# Point mutations in a nanobody against a bacterial DUF488 domain-containing protein

The starting design was a 124-residue nanobody (VHH), modelled with its complementarity-determining regions (CDRs) and part of its framework against a bacterial DUF488 domain-containing protein. All structures and binding outcomes were computed, and none was measured experimentally.

Target sequence: MITTSYYAQEKKIKNPVAISQQKYRWGTKSREYKKLAPPMYLVDYWKKGSITVEQYTEEYYRVVLSKLNPQEVLDEIIRIFGDDATLLCFEKAGEFCHRRLVAEWIEKGTGVEVPELQF

Starting design: QVQLVESGGGLVQPGGSLRLSCVASGFTVSSYIDVFMGWFRQAPGKEREGLSLIDLNIPSDTSYSDSVKGRFTISRDNAKNTVYLQMNSLKPEDTAVYYCVAGLAYRGTLDFYWGQGTQVTVSS

Modelled complex:
Amino acid sequence: MITTSYYAQEKKIKNPVAISQQKYRWGTKSREYKKLAPPMYLVDYWKKGSITVEQYTEEYYRVVLSKLNPQEVLDEIIRIFGDDATLLCFEKAGEFCHRRLVAEWIEKGTGVEVPELQF
Amino acid sequence: QVQLVESGGGLVQPGGSLRLSCVASGFTVSSYIDVFMGWFRQAPGKEREGLSLIDLNIPSDTSYSDSVKGRFTISRDNAKNTVYLQMNSLKPEDTAVYYCVAGLAYRGTLDFYWGQGTQVTVSS
């Protein structure tokens, strides 16, 4: 089952796959899947607090998700990383992060659930 | 305003020990998604090499490169906002400038801050 989580939980995660532009830190065990990473300008706007959750969501769909097929992305993740891959970004569980937009997008497009890991 | 100040470098014989300290200031750990600190080194003509890292939000989360595992120990003193690197069984190949580094994660980004470096020389 493909899941989501965040970098601070990385040591508890069997098969971590980073979907951010920057890796968490040097020596991380996470592999990367950058097709889902937001572009740096969007990350910068979010860091500075110059856009809302709604504006970020619209832009991320427009520039990243609308150009991808959710079934093809799911199949590619499974092929490359395994069916137990956990997609990681920085924000803690319950905070806004593009990983949950990806999860919802995959669920709507394929019917496959992509839950946030509970610890 | 983030500042990292290293100390404890110097000349030591092979097989000897040194303890490096890094005092950090200019940030509040609770204001960030995650904060970690650690040590890099750079020998002449080589790229910087990450050595050890400790997470300030999860105190038991430490890591080491294979080149120093078992010889070097990272620790911290939260009361002084200080991180230490205990270096034992030093070898000539450990000769380098040692840098304290901090990584501060905030809203989808990770910023690195570096100290000025402290020279460690392992020689007979």

Numbering is sequential along each chain and follows no antibody scheme. In the starting model, binder residues Phe36, Phe40, Leu53, Val101 and Phe112 gathered around Trp26 in a target loop. CDR3 also reached a target helix bearing Val43, Trp46 and Lys47, while CDR1 and CDR3 both met the target loop containing Phe90 and Glu91. Acidic residues in CDR2 paired with target Lys11 and Arg25.

Each candidate carried one mutation and was compared with the template, meaning the best design up to that point. The template changed only where stated.

(1) Put simply, Ile33Glu was predicted to make the binder hold the target less tightly. In the template, Ile33 of CDR1 lay against target Phe90, Glu91 and Lys92, whereas the candidate could not be placed reliably on the target. A carboxylate here may have been repelled by target Glu91 and nearby Glu95.

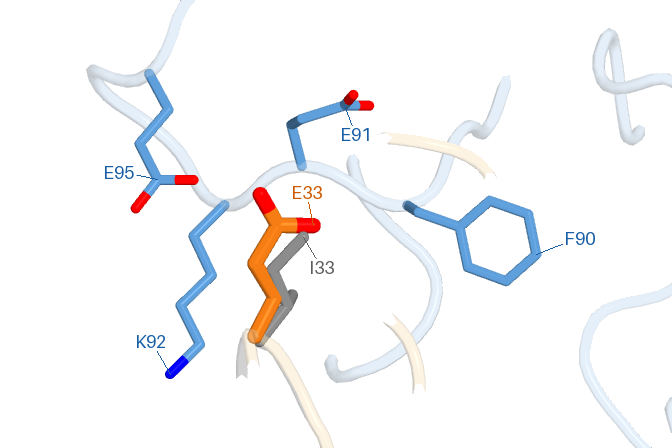
Ile33Glu, with the old side chain in gray, the new one in orange, and target Phe90, Glu91, Lys92 and Glu95 in blue. Dashes in these pictures mark polar contacts in a single prediction; the text follows the consensus of the predictions, so the two can differ.

(2) The Gly38Leu candidate probably bound less strongly, according to the calculations. Gly38, at the end of CDR1, had only grazed target Trp26, and with leucine the binding geometry became uncertain. Glycine has no side chain, so it may have left room for the target's indole ring and the surrounding binder residues that leucine would take up.

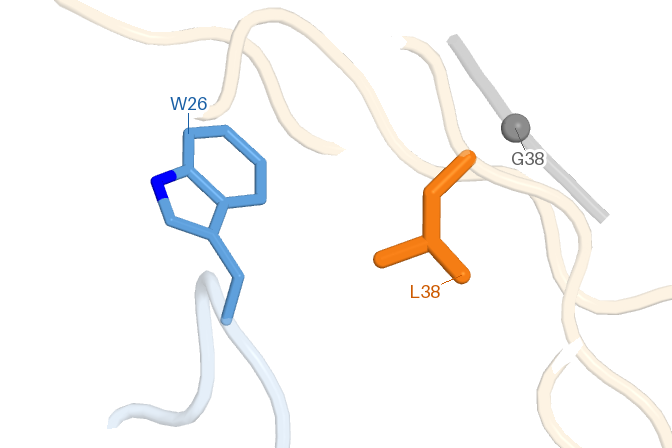
Gly38Leu beside target Trp26.

(3) With Arg107Gln, predicted binding fell sharply. Arg107 of CDR3 had formed a hydrogen bond to the backbone of target Trp46 and rested against Trp46 and Lys47; the candidate gave no dependable model of the complex. Glutamine can also donate hydrogen bonds, but it is shorter and neutral, which suggested that reach or positive charge mattered at this helix.

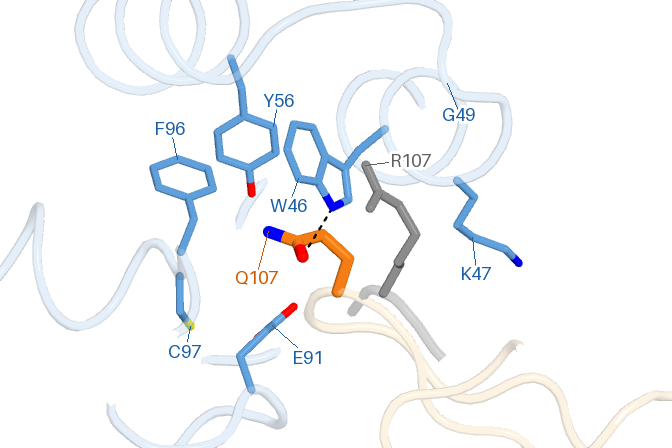
Arg107Gln among target residues including Trp46, Lys47, Gly49 and Glu91.

(4) For modelled binding to the target, Arg107Pro was harmful. No trustworthy placement emerged to show what replaced the arginine's contacts with target Trp46 and Lys47. Proline has no hydrogen-bond donor and restricts the backbone, so it may have both removed an anchor and distorted CDR3.

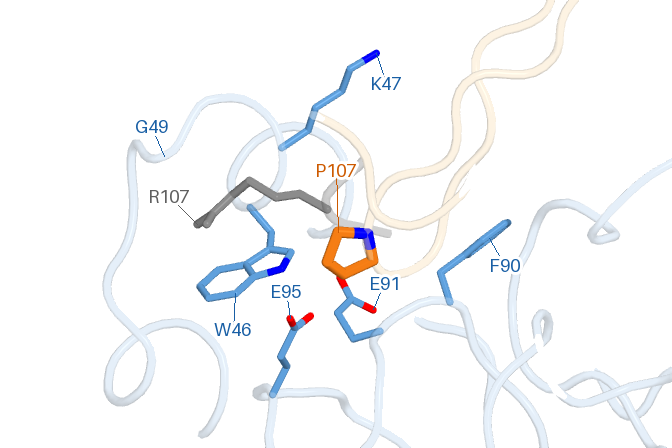
Arg107Pro laid onto the template's pose, near target Trp46, Lys47, Phe90 and Glu91.

(5) Against the target, the Ile33Ser candidate was predicted to perform better than the template. Serine gave up the isoleucine's packing against target Phe90, Glu91 and Lys92 and formed a hydrogen bond to target Glu95, while neighbouring binder Asp34 gained contact with target Ala8. A small, neutral donor appeared to suit this glutamate-bearing loop better than either a hydrocarbon or another acid. This candidate became the template.

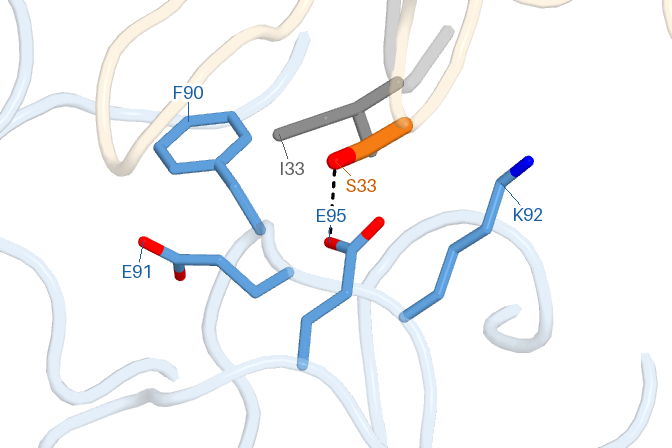
Ile33Ser with target Phe90, Glu91, Lys92 and Glu95.

(6) In short, Phe112Gly loosened the binder's predicted hold on the target. Phe112 of CDR3 had leaned on target Trp26, and glycine made no lasting contact. Removing the ring probably uncovered part of the tryptophan and may also have made CDR3 more flexible.

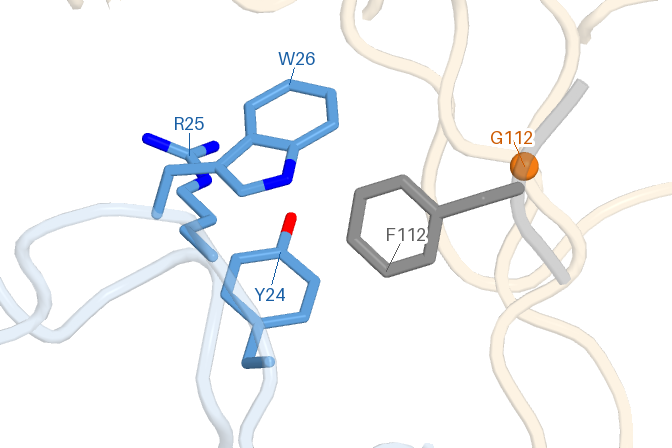
Phe112Gly with target Tyr24, Arg25 and Trp26.

(7) The Tyr106Leu candidate was expected to bind less strongly. In the template, Tyr106 of CDR3 lay against target Lys47, but leucine had no consistent partner. Added packing between binder Asp34 and target Tyr24 did not make up the difference. An aromatic ring can accommodate both the aliphatic chain and the charge of a lysine, which the shorter leucine presumably could not do.

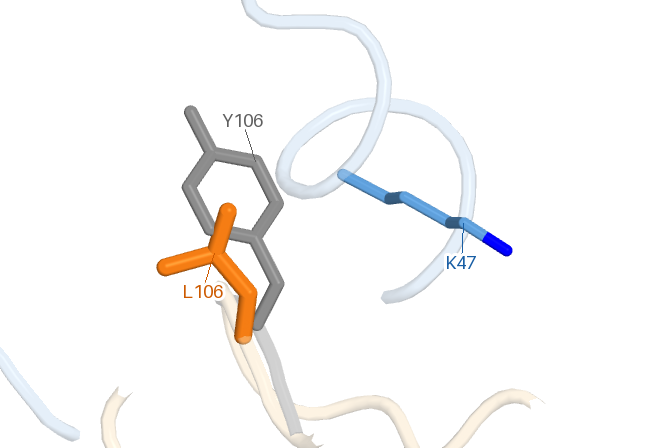
Tyr106Leu beside target Lys47.

(8) With Thr109Glu, computed binding dropped steeply. Thr109 of CDR3 had rested on target Lys47, and the candidate's position on the target was left unresolved. Although glutamate can pair with lysine, target Asp44 lay nearby and binder Asp111 already served as a partner for Lys47. Charge repulsion or crowding by the longer side chain was therefore a plausible cause.

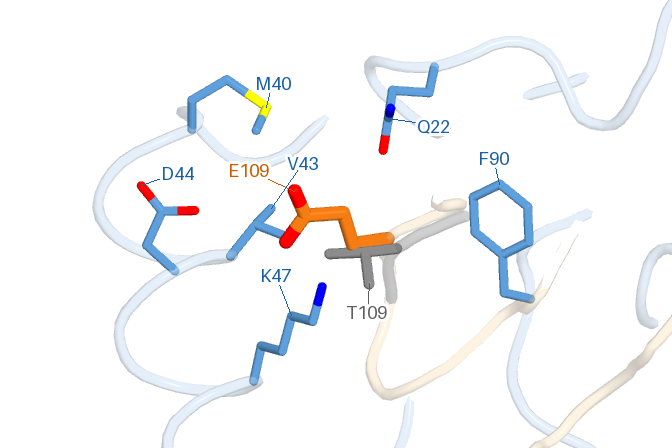
Thr109Glu among target residues including Val43, Asp44 and Lys47.

(9) For predicted binding, Phe112Asp was detrimental. Aspartate lost the ring's contact with target Trp26 without finding a stable alternative, and binder Leu110 no longer packed against target Tyr24. A short, charged group seemed poorly suited to this aromatic patch, even with target Arg25 close by.

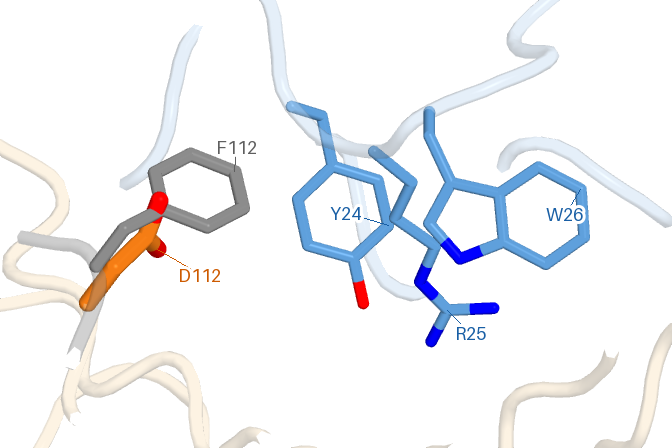
Phe112Asp with target Tyr24, Arg25 and Trp26.

(10) The Phe112Tyr candidate outperformed the template in predicted binding. Tyrosine lay against target Trp26 as phenylalanine had, preserving the six-membered ring that glycine and aspartate lacked. No new hydrogen bond to the target appeared, so the contacts did not explain the gain. The mutation joined Ile33Ser in the template.

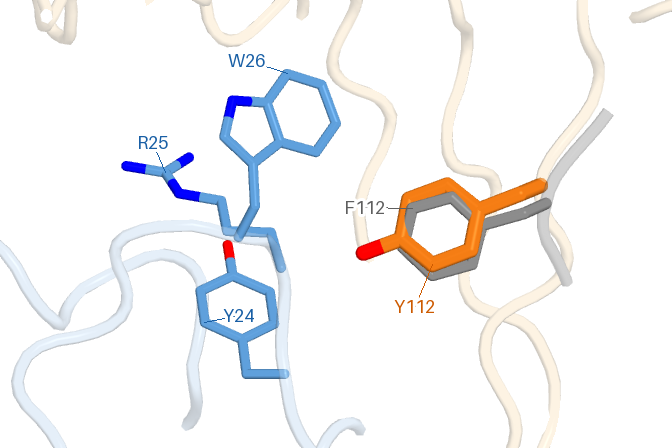
Phe112Tyr with target Tyr24, Arg25 and Trp26.

(11) Put simply, Leu110Phe made the modelled binder stick less tightly. This CDR3 position kept its backbone hydrogen bond to target Gln22 and its packing against Tyr24 and Phe90, and now also touched Arg25. Binder Ser65 gained contact with target Trp26 as well. However, the binder lost the Ser33 hydrogen bond to target Glu95, the Phe36 packing against target Trp26 and the Asp55 salt bridge to target Arg25. The larger ring may have gained local contact by shifting the rest of the interface.

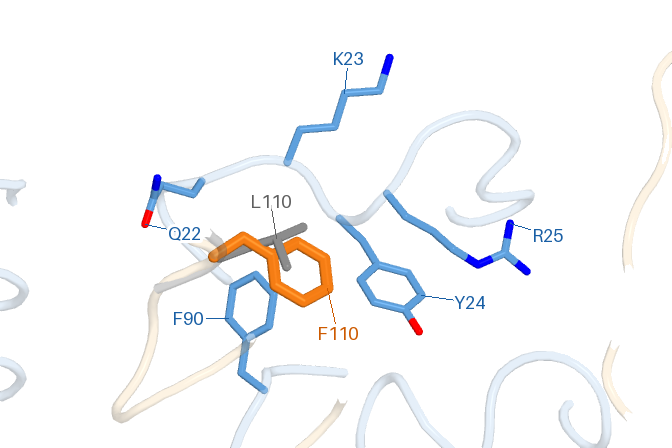
Leu110Phe with target Gln22, Lys23, Tyr24, Arg25 and Phe90.

(12) The Arg107Tyr candidate probably bound more weakly, as modelled. Tyrosine still lay against target Trp46 and Lys47 but lacked the hydrogen bond to the Trp46 backbone, and a new hydrogen bond from binder Thr109 to target Lys47 did not compensate. Packing alone thus seemed insufficient to replace arginine.

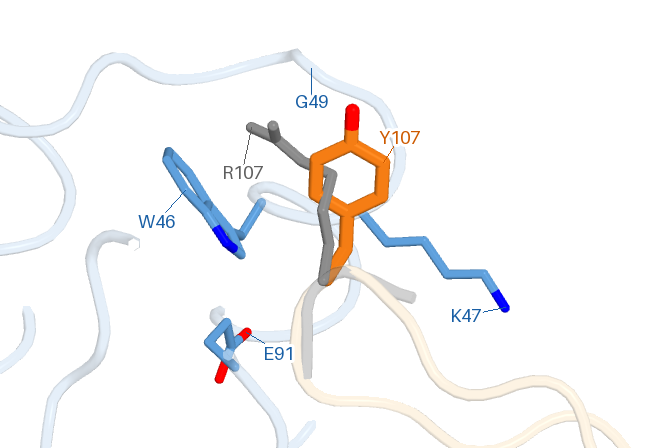
Arg107Tyr with target Trp46, Lys47, Gly49 and Glu91.

(13) With Ser60Lys, predicted binding stayed about the same. Ser60 of CDR2 had been in only marginal contact with target Lys11, and the new lysine found no persistent partner. Elsewhere, binder Ile58 gained contact with target Ala8, while binder Asp55 lost its salt bridge to target Arg25. The position appeared peripheral, and the mutation was not carried forward.

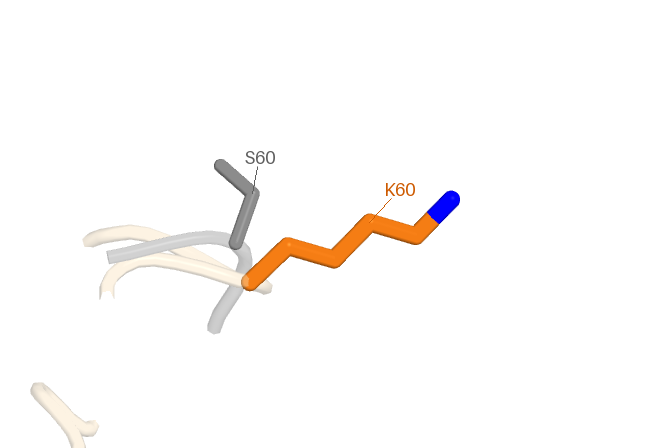
Ser60Lys, with no target residue near enough to be drawn.

(14) For computed binding, Tyr112Trp was very harmful. The new ring lay against target Arg25 in place of Trp26. Binder Phe36 also lost contact with target Trp26 while gaining it with Tyr24, and binder Asp34 lost both its packing against target Ala8 and its hydrogen bond to Tyr24. The fused ring was probably too large for a site that accepted phenylalanine and tyrosine.

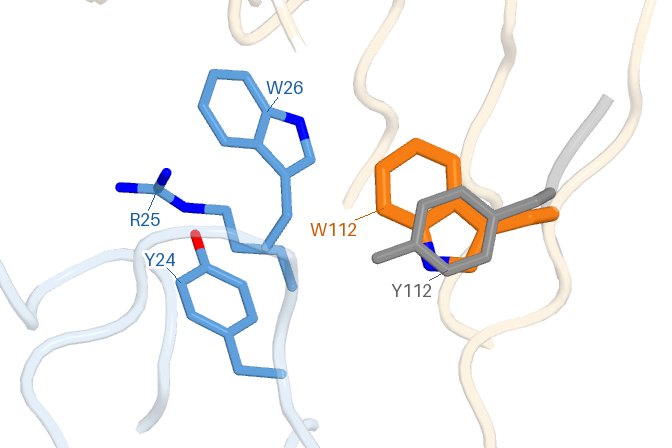
Tyr112Trp with target Tyr24, Arg25 and Trp26.

(15) Against the target, the Leu110Tyr candidate was predicted to perform far worse than the template. Leucine had sat against target Tyr24 and Phe90, with a backbone hydrogen bond to Gln22, whereas tyrosine yielded no reliable bound arrangement. Together with Leu110Phe, this suggested too little room for an aromatic ring, with the hydroxyl perhaps adding the cost of burying a polar group.

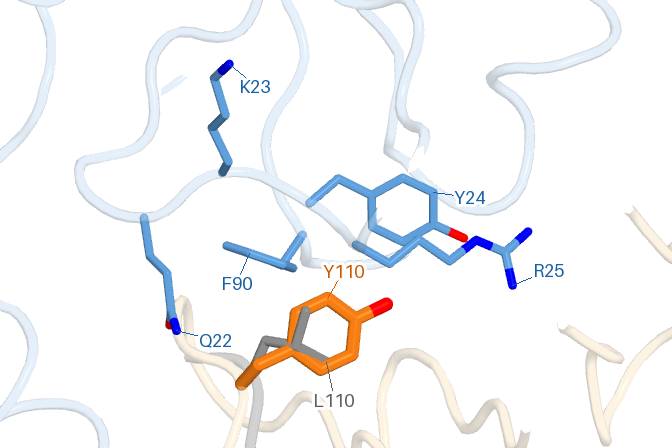
Leu110Tyr with target Gln22, Lys23, Tyr24, Arg25 and Phe90.

(16) In short, Leu53Val tightened the binder's predicted hold on the target. Valine at this CDR2 position kept the leucine's contacts with target Arg25 and Trp26. The adjacent framework residue Ser52 gained a backbone hydrogen bond to target Trp26, and binder Phe36 and Thr109 picked up packing against target Tyr24 and Val43, respectively. The shorter side chain may have let the target loop settle closer. The mutation was added to the template.

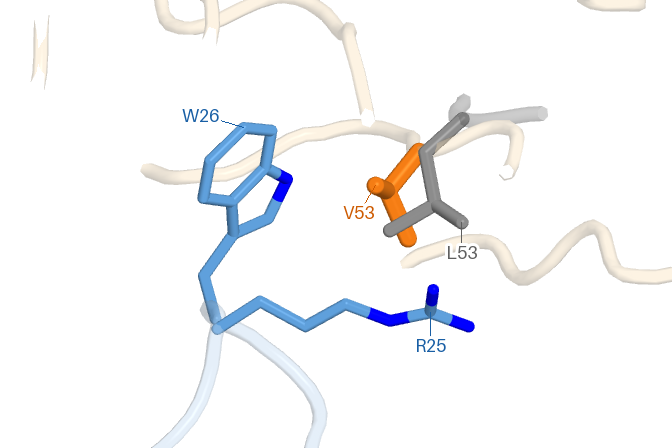
Leu53Val with target Arg25 and Trp26.

(17) The Arg107Val candidate was expected to bind less strongly. Valine touched target Lys47 but kept neither the packing nor the hydrogen bond with Trp46. Binder Ser33 switched its hydrogen bond from target Glu95 to the backbone of Phe90, and binder Thr62 lost its backbone hydrogen bond to target Lys11. Like the other replacements here, valine apparently could not supply arginine's combination of length, charge and hydrogen bonding.

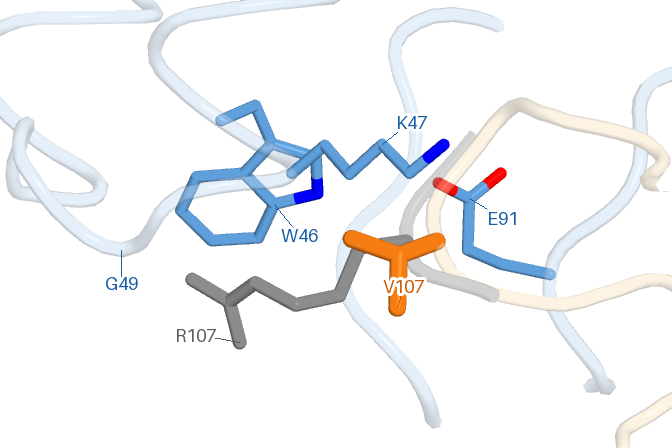
Arg107Val with target Trp46, Lys47, Gly49 and Glu91.

(18) With Phe36Glu, predicted binding went down by a wide margin. Phe36 of CDR1 had spanned target Tyr24, Arg25 and Trp26, and the candidate could not be positioned with any certainty. The mutation probably removed central packing and put a charge among aromatic rings, a cost that any attraction to target Arg25 did not offset.

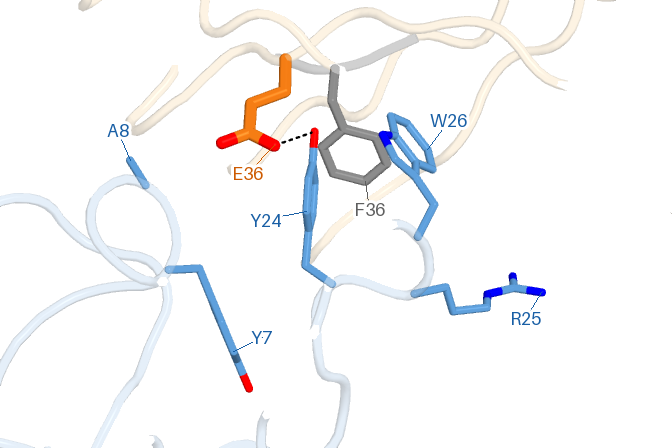
Phe36Glu with target Tyr7, Ala8, Tyr24, Arg25 and Trp26.

The best design overall was candidate 16, which combined Ile33Ser, Leu53Val and Phe112Tyr. Its predicted binding was far better than that of the starting design, and its interface was modelled with confidence.

Final design: QVQLVESGGGLVQPGGSLRLSCVASGFTVSSYSDVFMGWFRQAPGKEREGLSVIDLNIPSDTSYSDSVKGRFTISRDNAKNTVYLQMNSLKPEDTAVYYCVAGLAYRGTLDYYWGQGTQVTVSS

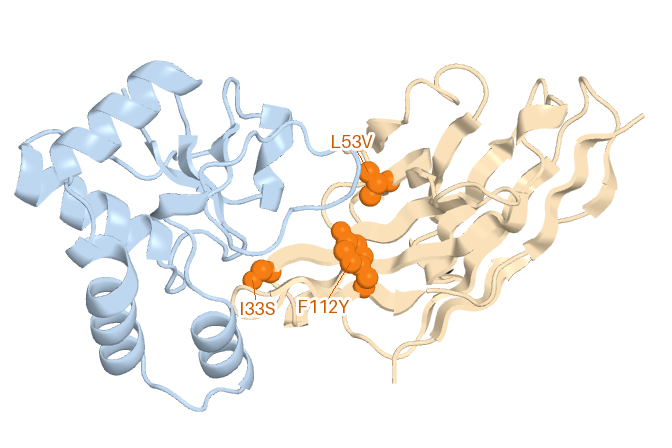
The final complex, with the target in pale blue, the binder in pale orange and the side chains that differ from the starting design as orange spheres.

Taken together, the predictions favored a closely fitted, largely nonpolar surface around target Trp26, formed by binder Phe36, Phe40, Val53, Val101 and Tyr112. Position 36 did much better with phenylalanine than with an acid, position 53 preferred valine to leucine, and position 38 was better left as glycine than filled with leucine. Position 112 called for a six-membered aromatic ring, with tyrosine the best of those tried.

Elsewhere in CDR3, the predictions favored arginine at 107 over every replacement tested, reaching the backbone of target Trp46, with Tyr106 and Thr109 retained near target Lys47. Leucine at 110 suited the space by target Tyr24 and Phe90. In CDR1, a small neutral donor at 33 suited target Glu95. Binder Asp55 and Asp61 paired with target Arg25, Asp111 with target Lys47, and Asp34 formed a hydrogen bond to target Tyr24, although none of these aspartates was varied. The changes to avoid, on the computed evidence, were acids at 33, 36, 109 or 112, loss of the ring at 106 or 112, and excess bulk, whether leucine at 38, an aromatic ring at 110 or tryptophan at 112.